Designing a minibinder against a bacterial luciferase family monooxygenase

The site on this monooxygenase poses a mixed chemical problem. Its strands offer backbone groups that need hydrogen-bond partners, its hydrophobic side chains need cover, and charged residues lie close to both. A 94-residue binder has to accommodate all of them with one fold.

Target sequence: MKVKLSILDQSPISDGQNAHEALQQTAELALKAEEWGYTRFWVSEHHDASTLAGSSPEILMAHLATITSTIRIGSGGVMLPHYSPYKVAENFKVLEALFPGRIDAGMGRAPGGMPRATYALNKGQYQNREQFPDQVDELLMYLHDALPEDHKYEGLKATPITQSAPPVWMLGTNEGQQV

Starting binder: QNEKMNEILKKVSKVIKKVVKEADDDDDDDDDDDDDDEEEETYSFNVGDVSFTLYLDINDDDDDDDDDVDFFISAMNRDFRIPIYKELIKLVKQ

In silico complex, binder last:
Amino acid sequence: MKVKLSILDQSPISDGQNAHEALQQTAELALKAEEWGYTRFWVSEHHDASTLAGSSPEILMAHLATITSTIRIGSGGVMLPHYSPYKVAENFKVLEALFPGRIDAGMGRAPGGMPRATYALNKGQYQNREQFPDQVDELLMYLHDALPEDHKYEGLKATPITQSAPPVWMLGTNEGQQV
Amino acid sequence: QNEKMNEILKKVSKVIKKVVKEADDDDDDDDDDDDDDEEEETYSFNVGDVSFTLYLDINDDDDDDDDDVDFFISAMNRDFRIPIYKELIKLVKQ
């Protein structure tokens, strides 16, 4: 049995520091994690949080994957209920095309405790959290170019077309994220 | 500081050893368990002002004897975060 360690980083902003410094520390940690032999480096998604700089994991992942060479870079996770699965699939296909074989697509359920940000992300509409398994299924269909023929968007592609899809991870509630 | 780091290493090592032991016991059992023994569990604890969350993803349906146990570690402490990860990787050094 082989034990692998991976890092999930929230880009914390300490007292007296700003978001630039926090994100530069995340980048430094990703480089060191690769040097030290960690398997994966994942970044989280938080909204309306004054002490965390990580609100867009896909954007940060592109930077981290650029400055590293071998470590897997991922989201822990994209809060899929906030977004169209089609748009999320597009983002991860661009990442997979840029960094083939290095991208993890971690998907989280909608976070609690952030109702104003949730409404703003959903154009003022109430989010239905029970849709998460269906949203993951939709995401997988787009990532694998495999919409069934009775799908209402049959024939639609999430582009670019890639040789492979990044692996998808379904994530649960994290007690550290409940703060 | 050395005492805080030692406590962190001890608590994380204890969780890792517990999970590895449970996976080995399942692999060696002759009972009629189903073949789907992946587990996703979360362990949370604090050492002083450092919060830890360990997420587990165990996959032992590999045909090899080298089943992998993946731990995601999240340490919420700016001052010790980088040194903590430097020490933690030593627990699983190959």

Every structure and outcome here is a prediction, and none rests on a binding measurement. Each step alters the incumbent, the best design so far. Residues belong to the binder unless marked as the target's. At the outset, the binder's third strand pairs with the target's first, while its second helix lies against target Leu29, Trp36 and Tyr38.

Step 1. The changes are Ala23 to Phe, Glu40 to Arg, Tyr85 to Ile and Lys86 to Arg. Ala23 touches target Met1, Glu40 has no steady partner, and Tyr85 and Lys86 share target Trp36. The binder is now predicted to bind far less readily. Ile85 and Arg86 keep the old contacts, but Phe23 leaves target Met1 and Ser74 loses target Leu8. The larger ring may fit poorly in the first helix.

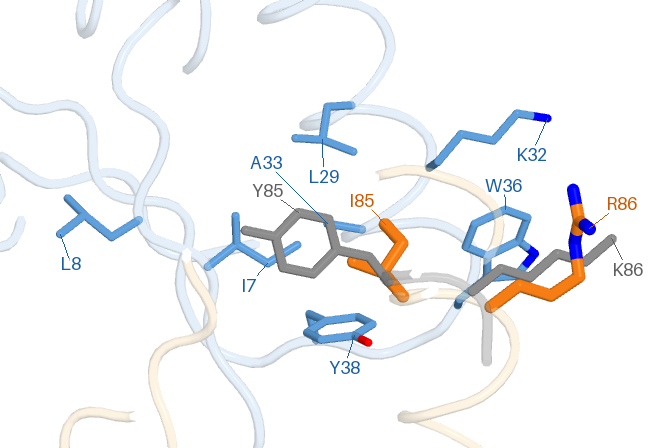
Tyr85 to Ile and Lys86 to Arg near target Leu29, Trp36 and Tyr38, with old side chains gray, new ones orange and target residues blue. The close-ups each come from a single predicted structure, whose polar contacts are dashed; the text goes by what most predictions agree on, which may be fewer bonds.

Step 2. In the second helix, Ile89 goes to Met and Val92 to Glu. Ile89 lies against target Leu5, Trp36, Gly37 and Tyr38, and Val92 against target Val3 and Leu5. The pair weakens predicted affinity. Met89 loses target Gly37 and a backbone hydrogen bond to target Tyr38. Glu92 puts a carboxylate against hydrophobic side chains, probably at a cost in desolvation.

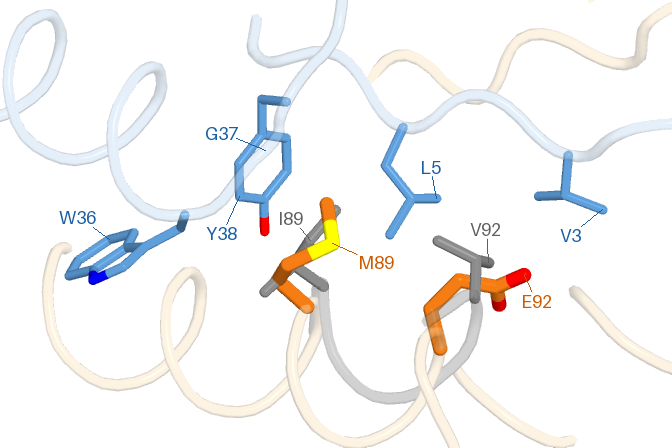
Ile89 to Met and Val92 to Glu beside target Val3, Leu5 and Trp36.

Step 3. Glu40, still unpartnered in its loop, changes to Leu, and Asp67, which pairs with the backbone of target Lys2, to Gln. The computed affinity exceeds the incumbent's, and both changes are carried forward. The contacts do not explain this, since Gln67 keeps the same pairing and Leu40 finds no steady partner. Removing two charges from a very acidic binder may help.

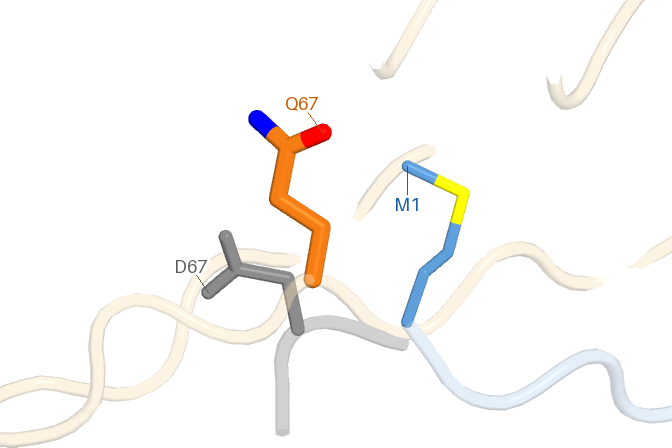
Asp67 to Gln near target Met1.

Step 4. This step takes Asp57 to Val, Arg78 to Pro, Ile82 to Asn and Tyr85 to Phe. Asp57 touches target Trp169, Arg78 target Ser14, Ile82 target Glu28, Leu29, Lys32 and Trp36, and Tyr85 the neighboring hydrophobic patch. The modelled binder binds less readily. Phe85 preserves its contacts and Val57 adds target Gly176, but Pro78 only grazes the surface and Asn82 retains just target Trp36. Lost hydrophobic cover at position 82 is a plausible cause.

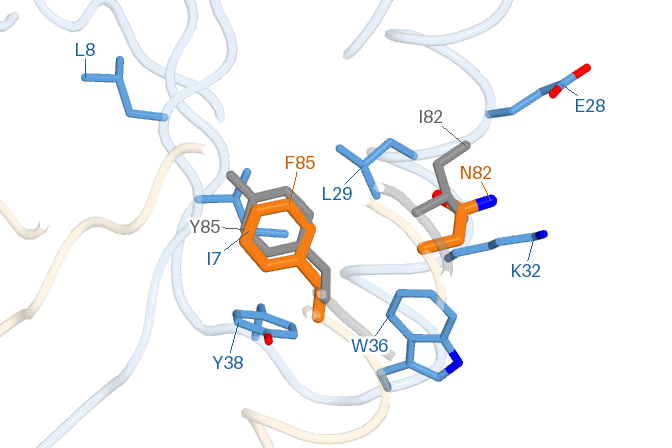
Tyr85 to Phe and Ile82 to Asn beside target Leu29, Lys32, Trp36 and Tyr38.

Step 5. The changes are Asp24 to Gln, Leu40 to Ile, Gln67 to Ile and Phe71 to Tyr. Asp24 brushes target Met1, Leu40 is free, Gln67 pairs with target Lys2, and Phe71 covers target Val3 and Leu5. Together they greatly weaken predicted affinity. Ile40 reaches target Trp169 and Leu171, but Tyr85 loses target Trp36 and Ile89 its hydrogen bond. Tyr71 keeps its contacts, though its hydroxyl may be unwelcome among hydrophobic neighbors.

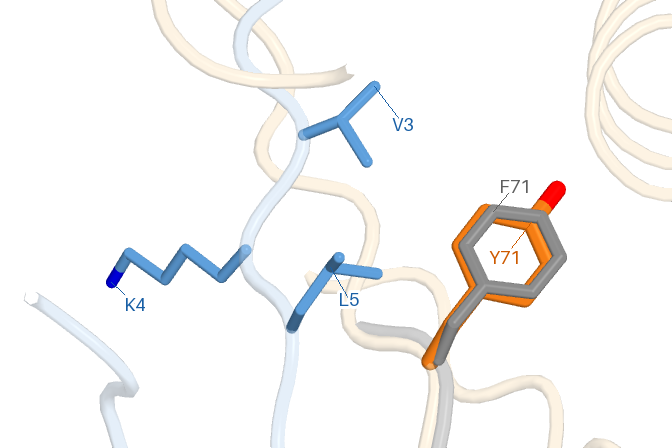
Phe71 to Tyr beside target Val3, Lys4 and Leu5.

Step 6. Asp66, which skims target Met1, changes to Glu, and Ile89, on the patch around target Leu5 and Trp36, to Phe. Predicted affinity trails the incumbent's. Phe89 covers the same residues without the hydrogen bond to target Tyr38. Leu40 pairs with target Met170, while Val20 and Ala23 release target Met1. With gains and losses so scattered, neither change can be singled out.

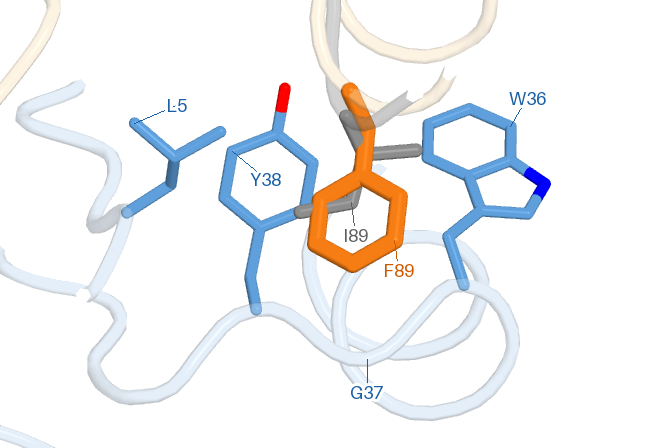
Ile89 to Phe among target Leu5, Trp36, Gly37 and Tyr38.

Step 7. Val20 goes to Met, Asp24 to Phe, Arg81 to Thr and Val92 to Trp. The first two lie by target Met1, Arg81 forms a salt bridge with target Asp9, and Val92 meets target Val3 and Leu5. The binder is expected to bind less readily. The three larger residues all find hydrophobic partners, but Thr81 has no steady contact. Arg78 takes over the salt bridge, which may not fully replace Arg81.

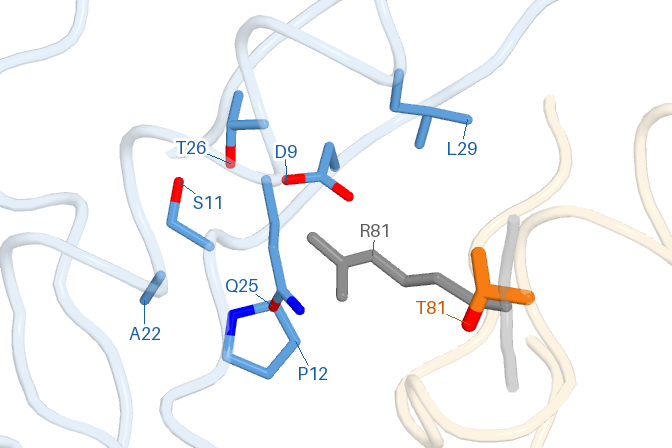
Arg81 to Thr near target Asp9, Pro12 and Gln25.

Step 8. The changes are Asp70 to Gly, Phe72 to Tyr, Asp79 to Asn and Arg81 to Tyr. Asp70 touches target Lys4, Phe72 target Ser6, Arg40 and Trp42, and Arg81 target Asp9 and Pro12, while Asp79 is free. The set lowers computed affinity. The binder shifts along the target strand, moving Tyr72 to target Leu8 and Gln10, and Tyr81 cannot form the salt bridge. Glycine, a poor strand former, may loosen the pairing.

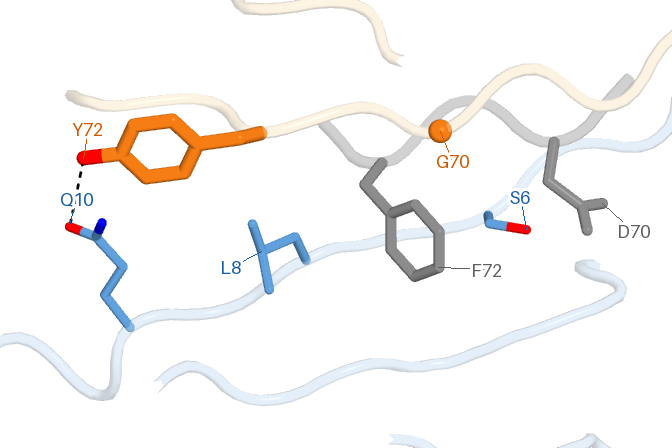
Phe72 to Tyr and Asp70 to Gly near target Ser6, Leu8 and Gln10, with the old binder laid onto the new pose.

Step 9. This step takes Asp24 to Ser, Glu39 to Asp, Ile73 to Thr and Ile82 to Leu. Asp24 grazes target Met1, Glu39 is free, Ile73 rests on target Leu5, and Ile82 lies along the target helix. The modelled affinity falls short of the incumbent's. Thr73 adds a hydrogen bond to the backbone of target Ser6 but gives up target Leu5, and Leu82 loses target Glu28. The new bond may not repay the lost packing.

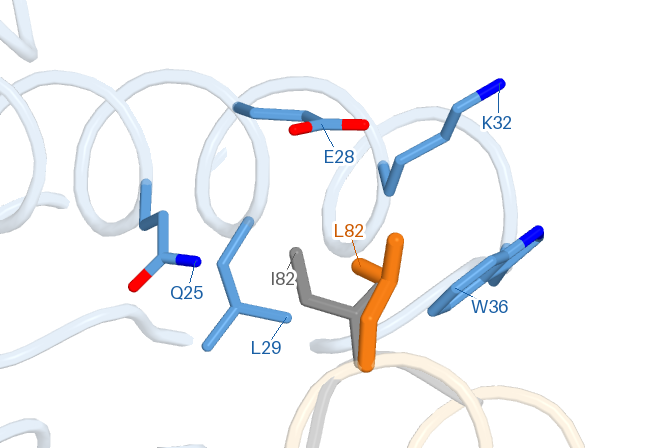
Ile82 to Leu beside target Glu28, Leu29, Lys32 and Trp36.

Step 10. Glu38 changes to Asp, Leu40 to Tyr, Asn59 to Asp and Asp66 to Thr. Of the old residues, only Asp66 is in touch with the target, lightly, at its Met1. The binder is predicted to bind less readily. Tyr40 merely brushes target Trp169, the other three have no steady partner, and Tyr85 loses target Trp36. These small differences offer no clear explanation.

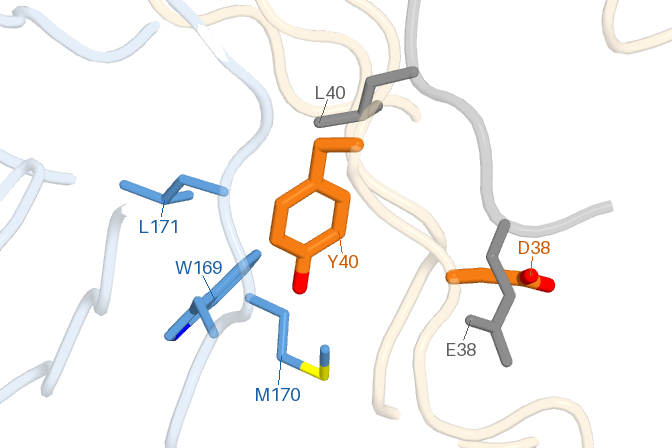
Leu40 to Tyr and Glu38 to Asp near target Trp169, Met170 and Leu171, with the old binder laid onto the new pose.

Step 11. The changes are Ser44 to Ile, Asn59 to Tyr, Phe72 to Ile and Ile89 to Phe. Ser44 and Asn59 are free, Phe72 touches target Ser6, Arg40 and Trp42, and Ile89 sits by target Leu5 and Trp36. The set improves predicted affinity and becomes the incumbent. Ile44 pairs with the backbone of target Gln177, Tyr59 hydrogen-bonds to target Lys4, and Ile72 meets target Ser6, Leu8 and Trp42. Leu40 now lies on target Trp169 and Leu171 and pairs with target Met170. The broader interface probably helps, and isoleucine suits strands. Phe89 also appears in step 6, so its value remains uncertain.

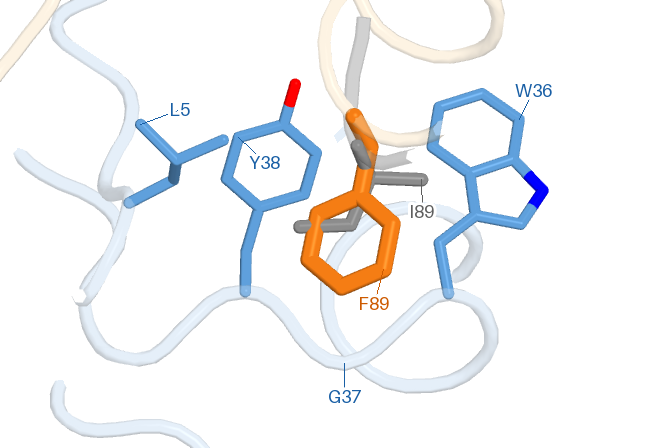
Ile89 to Phe against target Leu5, Trp36, Gly37 and Tyr38.

Step 12. Leu40 goes to Tyr, Asp57 to Glu, Phe71 to Tyr and Ile73 to Leu. Leu40 holds target Trp169 to Leu171, Asp57 grazes target Trp169, and Phe71 and Ile73 pair with the target's first strand. Computed affinity trails the incumbent's by a wide margin. The strand pairing survives, but Tyr40 disengages, Glu39 loses its salt bridge to target Arg109, and Tyr43 and Phe45 release target Gln177 and Val179. That whole flank seems to peel away.

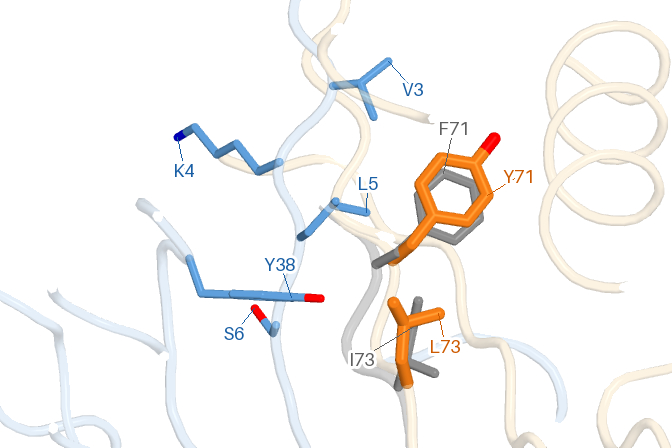
Phe71 to Tyr and Ile73 to Leu along target Val3, Leu5 and Ser6.

Step 13. This step takes Lys11 to Asp, Asp61 to Ile, Ile73 to Val and Phe89 to Leu. The first two are free, Ile73 pairs with target Ser6 and Leu8, and Phe89 covers target Leu5 and Trp36. The modelled binder binds far less readily. Val73 and Leu89 keep their partners, yet Arg81 loses hydrogen bonds to target Pro12 and Gln25. Smaller side chains may leave the interface underfilled, though the contacts do not establish this.

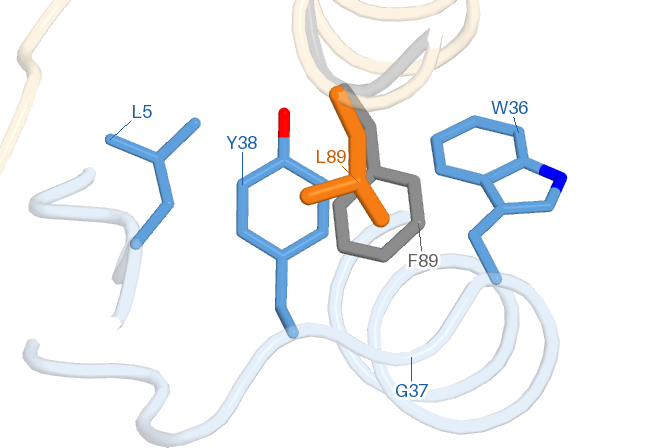
Phe89 to Leu beside target Leu5, Trp36 and Tyr38.

Step 14. The changes are Leu40 to Ile, Val69 to Asp, Arg78 to Ser and Leu88 to Val. Leu40 grips target Trp169 to Leu171, and Val69 pairs with target Lys2 and Lys4. Arg78 forms a salt bridge with target Asp15, and Leu88 brushes target Leu5 and Tyr38. They sharply weaken predicted affinity. The variant cannot be placed reliably, so its contacts are unknown. Aspartate, which favors strands much less than valine, may disrupt the pairing.

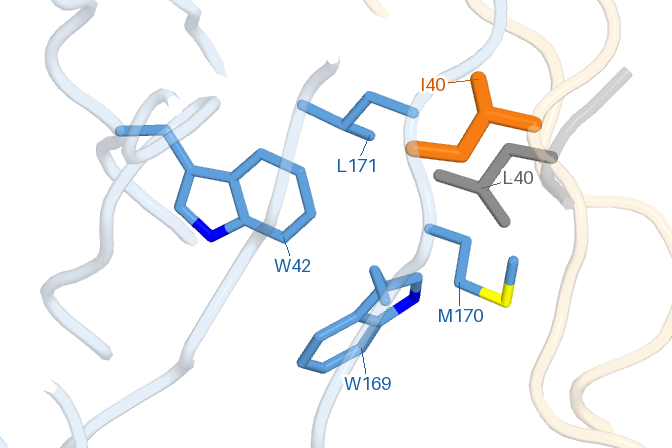
Leu40 to Ile near target Trp169, Met170 and Leu171, with the variant laid onto the earlier design's pose.

Step 15. Tyr43 changes to Trp, Val69 to Ile, Ile73 to Leu and Tyr85 to Val. Tyr43 touches target Gln177, Val69 and Ile73 pair with the target strand, and Tyr85 covers target Ile7, Leu29 and Tyr38. The expected affinity lies far below the incumbent's. Val85 keeps its partners, but Trp43 has none, Ile69 loses its bond to target Lys2, and Leu40 releases target Trp169 and Met170. Fraying at both sites is a likely contributor.

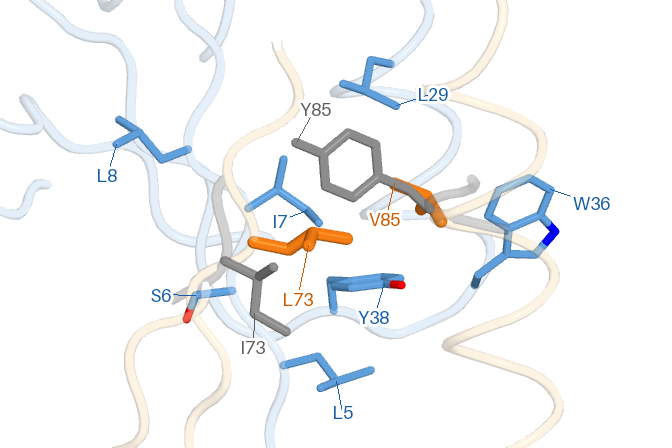
Tyr85 to Val and Ile73 to Leu near target Ile7, Leu29 and Tyr38.

Step 16. Leu40, bound along target Trp169 to Leu171, goes to Gln, and Ser74, which touches target Leu8 and hydrogen-bonds to target Gln10, goes to Thr. The binder is predicted to bind less readily. Thr74 bonds to the backbone of target Leu8 instead. Gln40 drifts toward target Asn174 to Gly176, and Glu39 loses its salt bridge. A polar amide probably replaces leucine poorly on this hydrophobic surface.

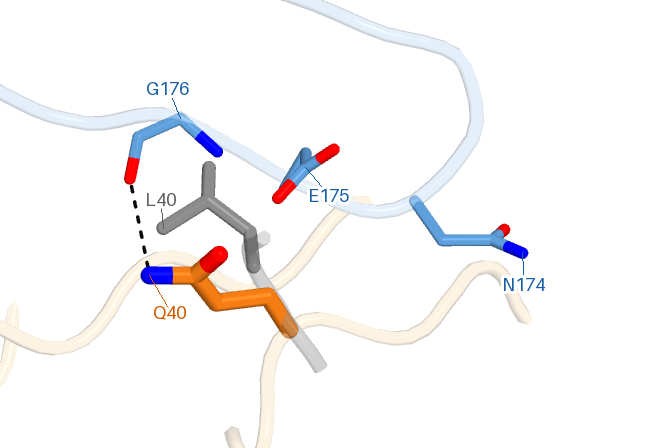
Leu40 to Gln near target Asn174, Glu175 and Gly176, with the old binder laid onto the new pose.

The best design is that of step 11, which has a confidently modelled interface and is predicted to bind better than the start. It carries Leu40 and Gln67 from step 3, together with Ile44, Tyr59, Ile72 and Phe89.

Final binder: QNEKMNEILKKVSKVIKKVVKEADDDDDDDDDDDDDDEELETYIFNVGDVSFTLYLDIYDDDDDDDQDVDFIISAMNRDFRIPIYKELFKLVKQ

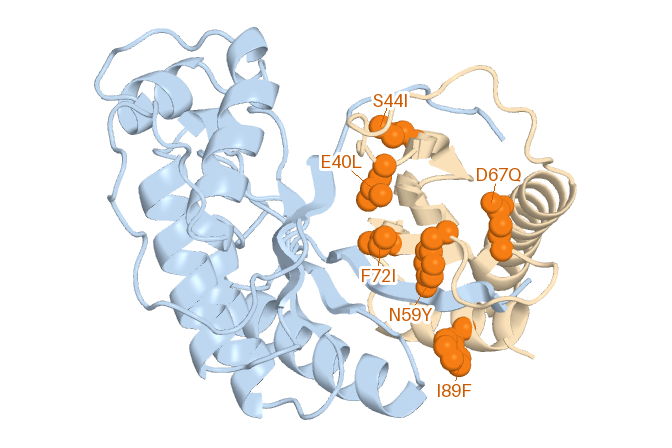
The final complex, with the target pale blue, the binder pale orange and side chains that differ from the start as orange spheres.

No change is tested alone, so the preferences for individual positions are inferences. The predictions favor a strand through Val69, Phe71, Ile72 and Ile73 that pairs with target Lys2 to Leu8 and presents hydrophobic side chains. Beside it, they favor Ile82, Tyr85, Phe89 and Val92 covering the patch formed by target Leu5, Leu29, Trp36 and Tyr38. On the other flank, they favor Leu40 against target Trp169 and Leu171, with Ile44 paired to target Gln177. Around these, Arg81, Arg78 and Glu39 supply opposite charges for target Asp9, Asp15 and Arg109, and Tyr59 offers a hydrogen bond to target Lys4.

The predictions discourage aspartate at 69, glycine at 70, tyrosine at 71, polar residues at 82 or 92, and loss of Arg81. Even conservative replacements of Leu40 or Ile73 occur only in variants with weaker predicted affinity.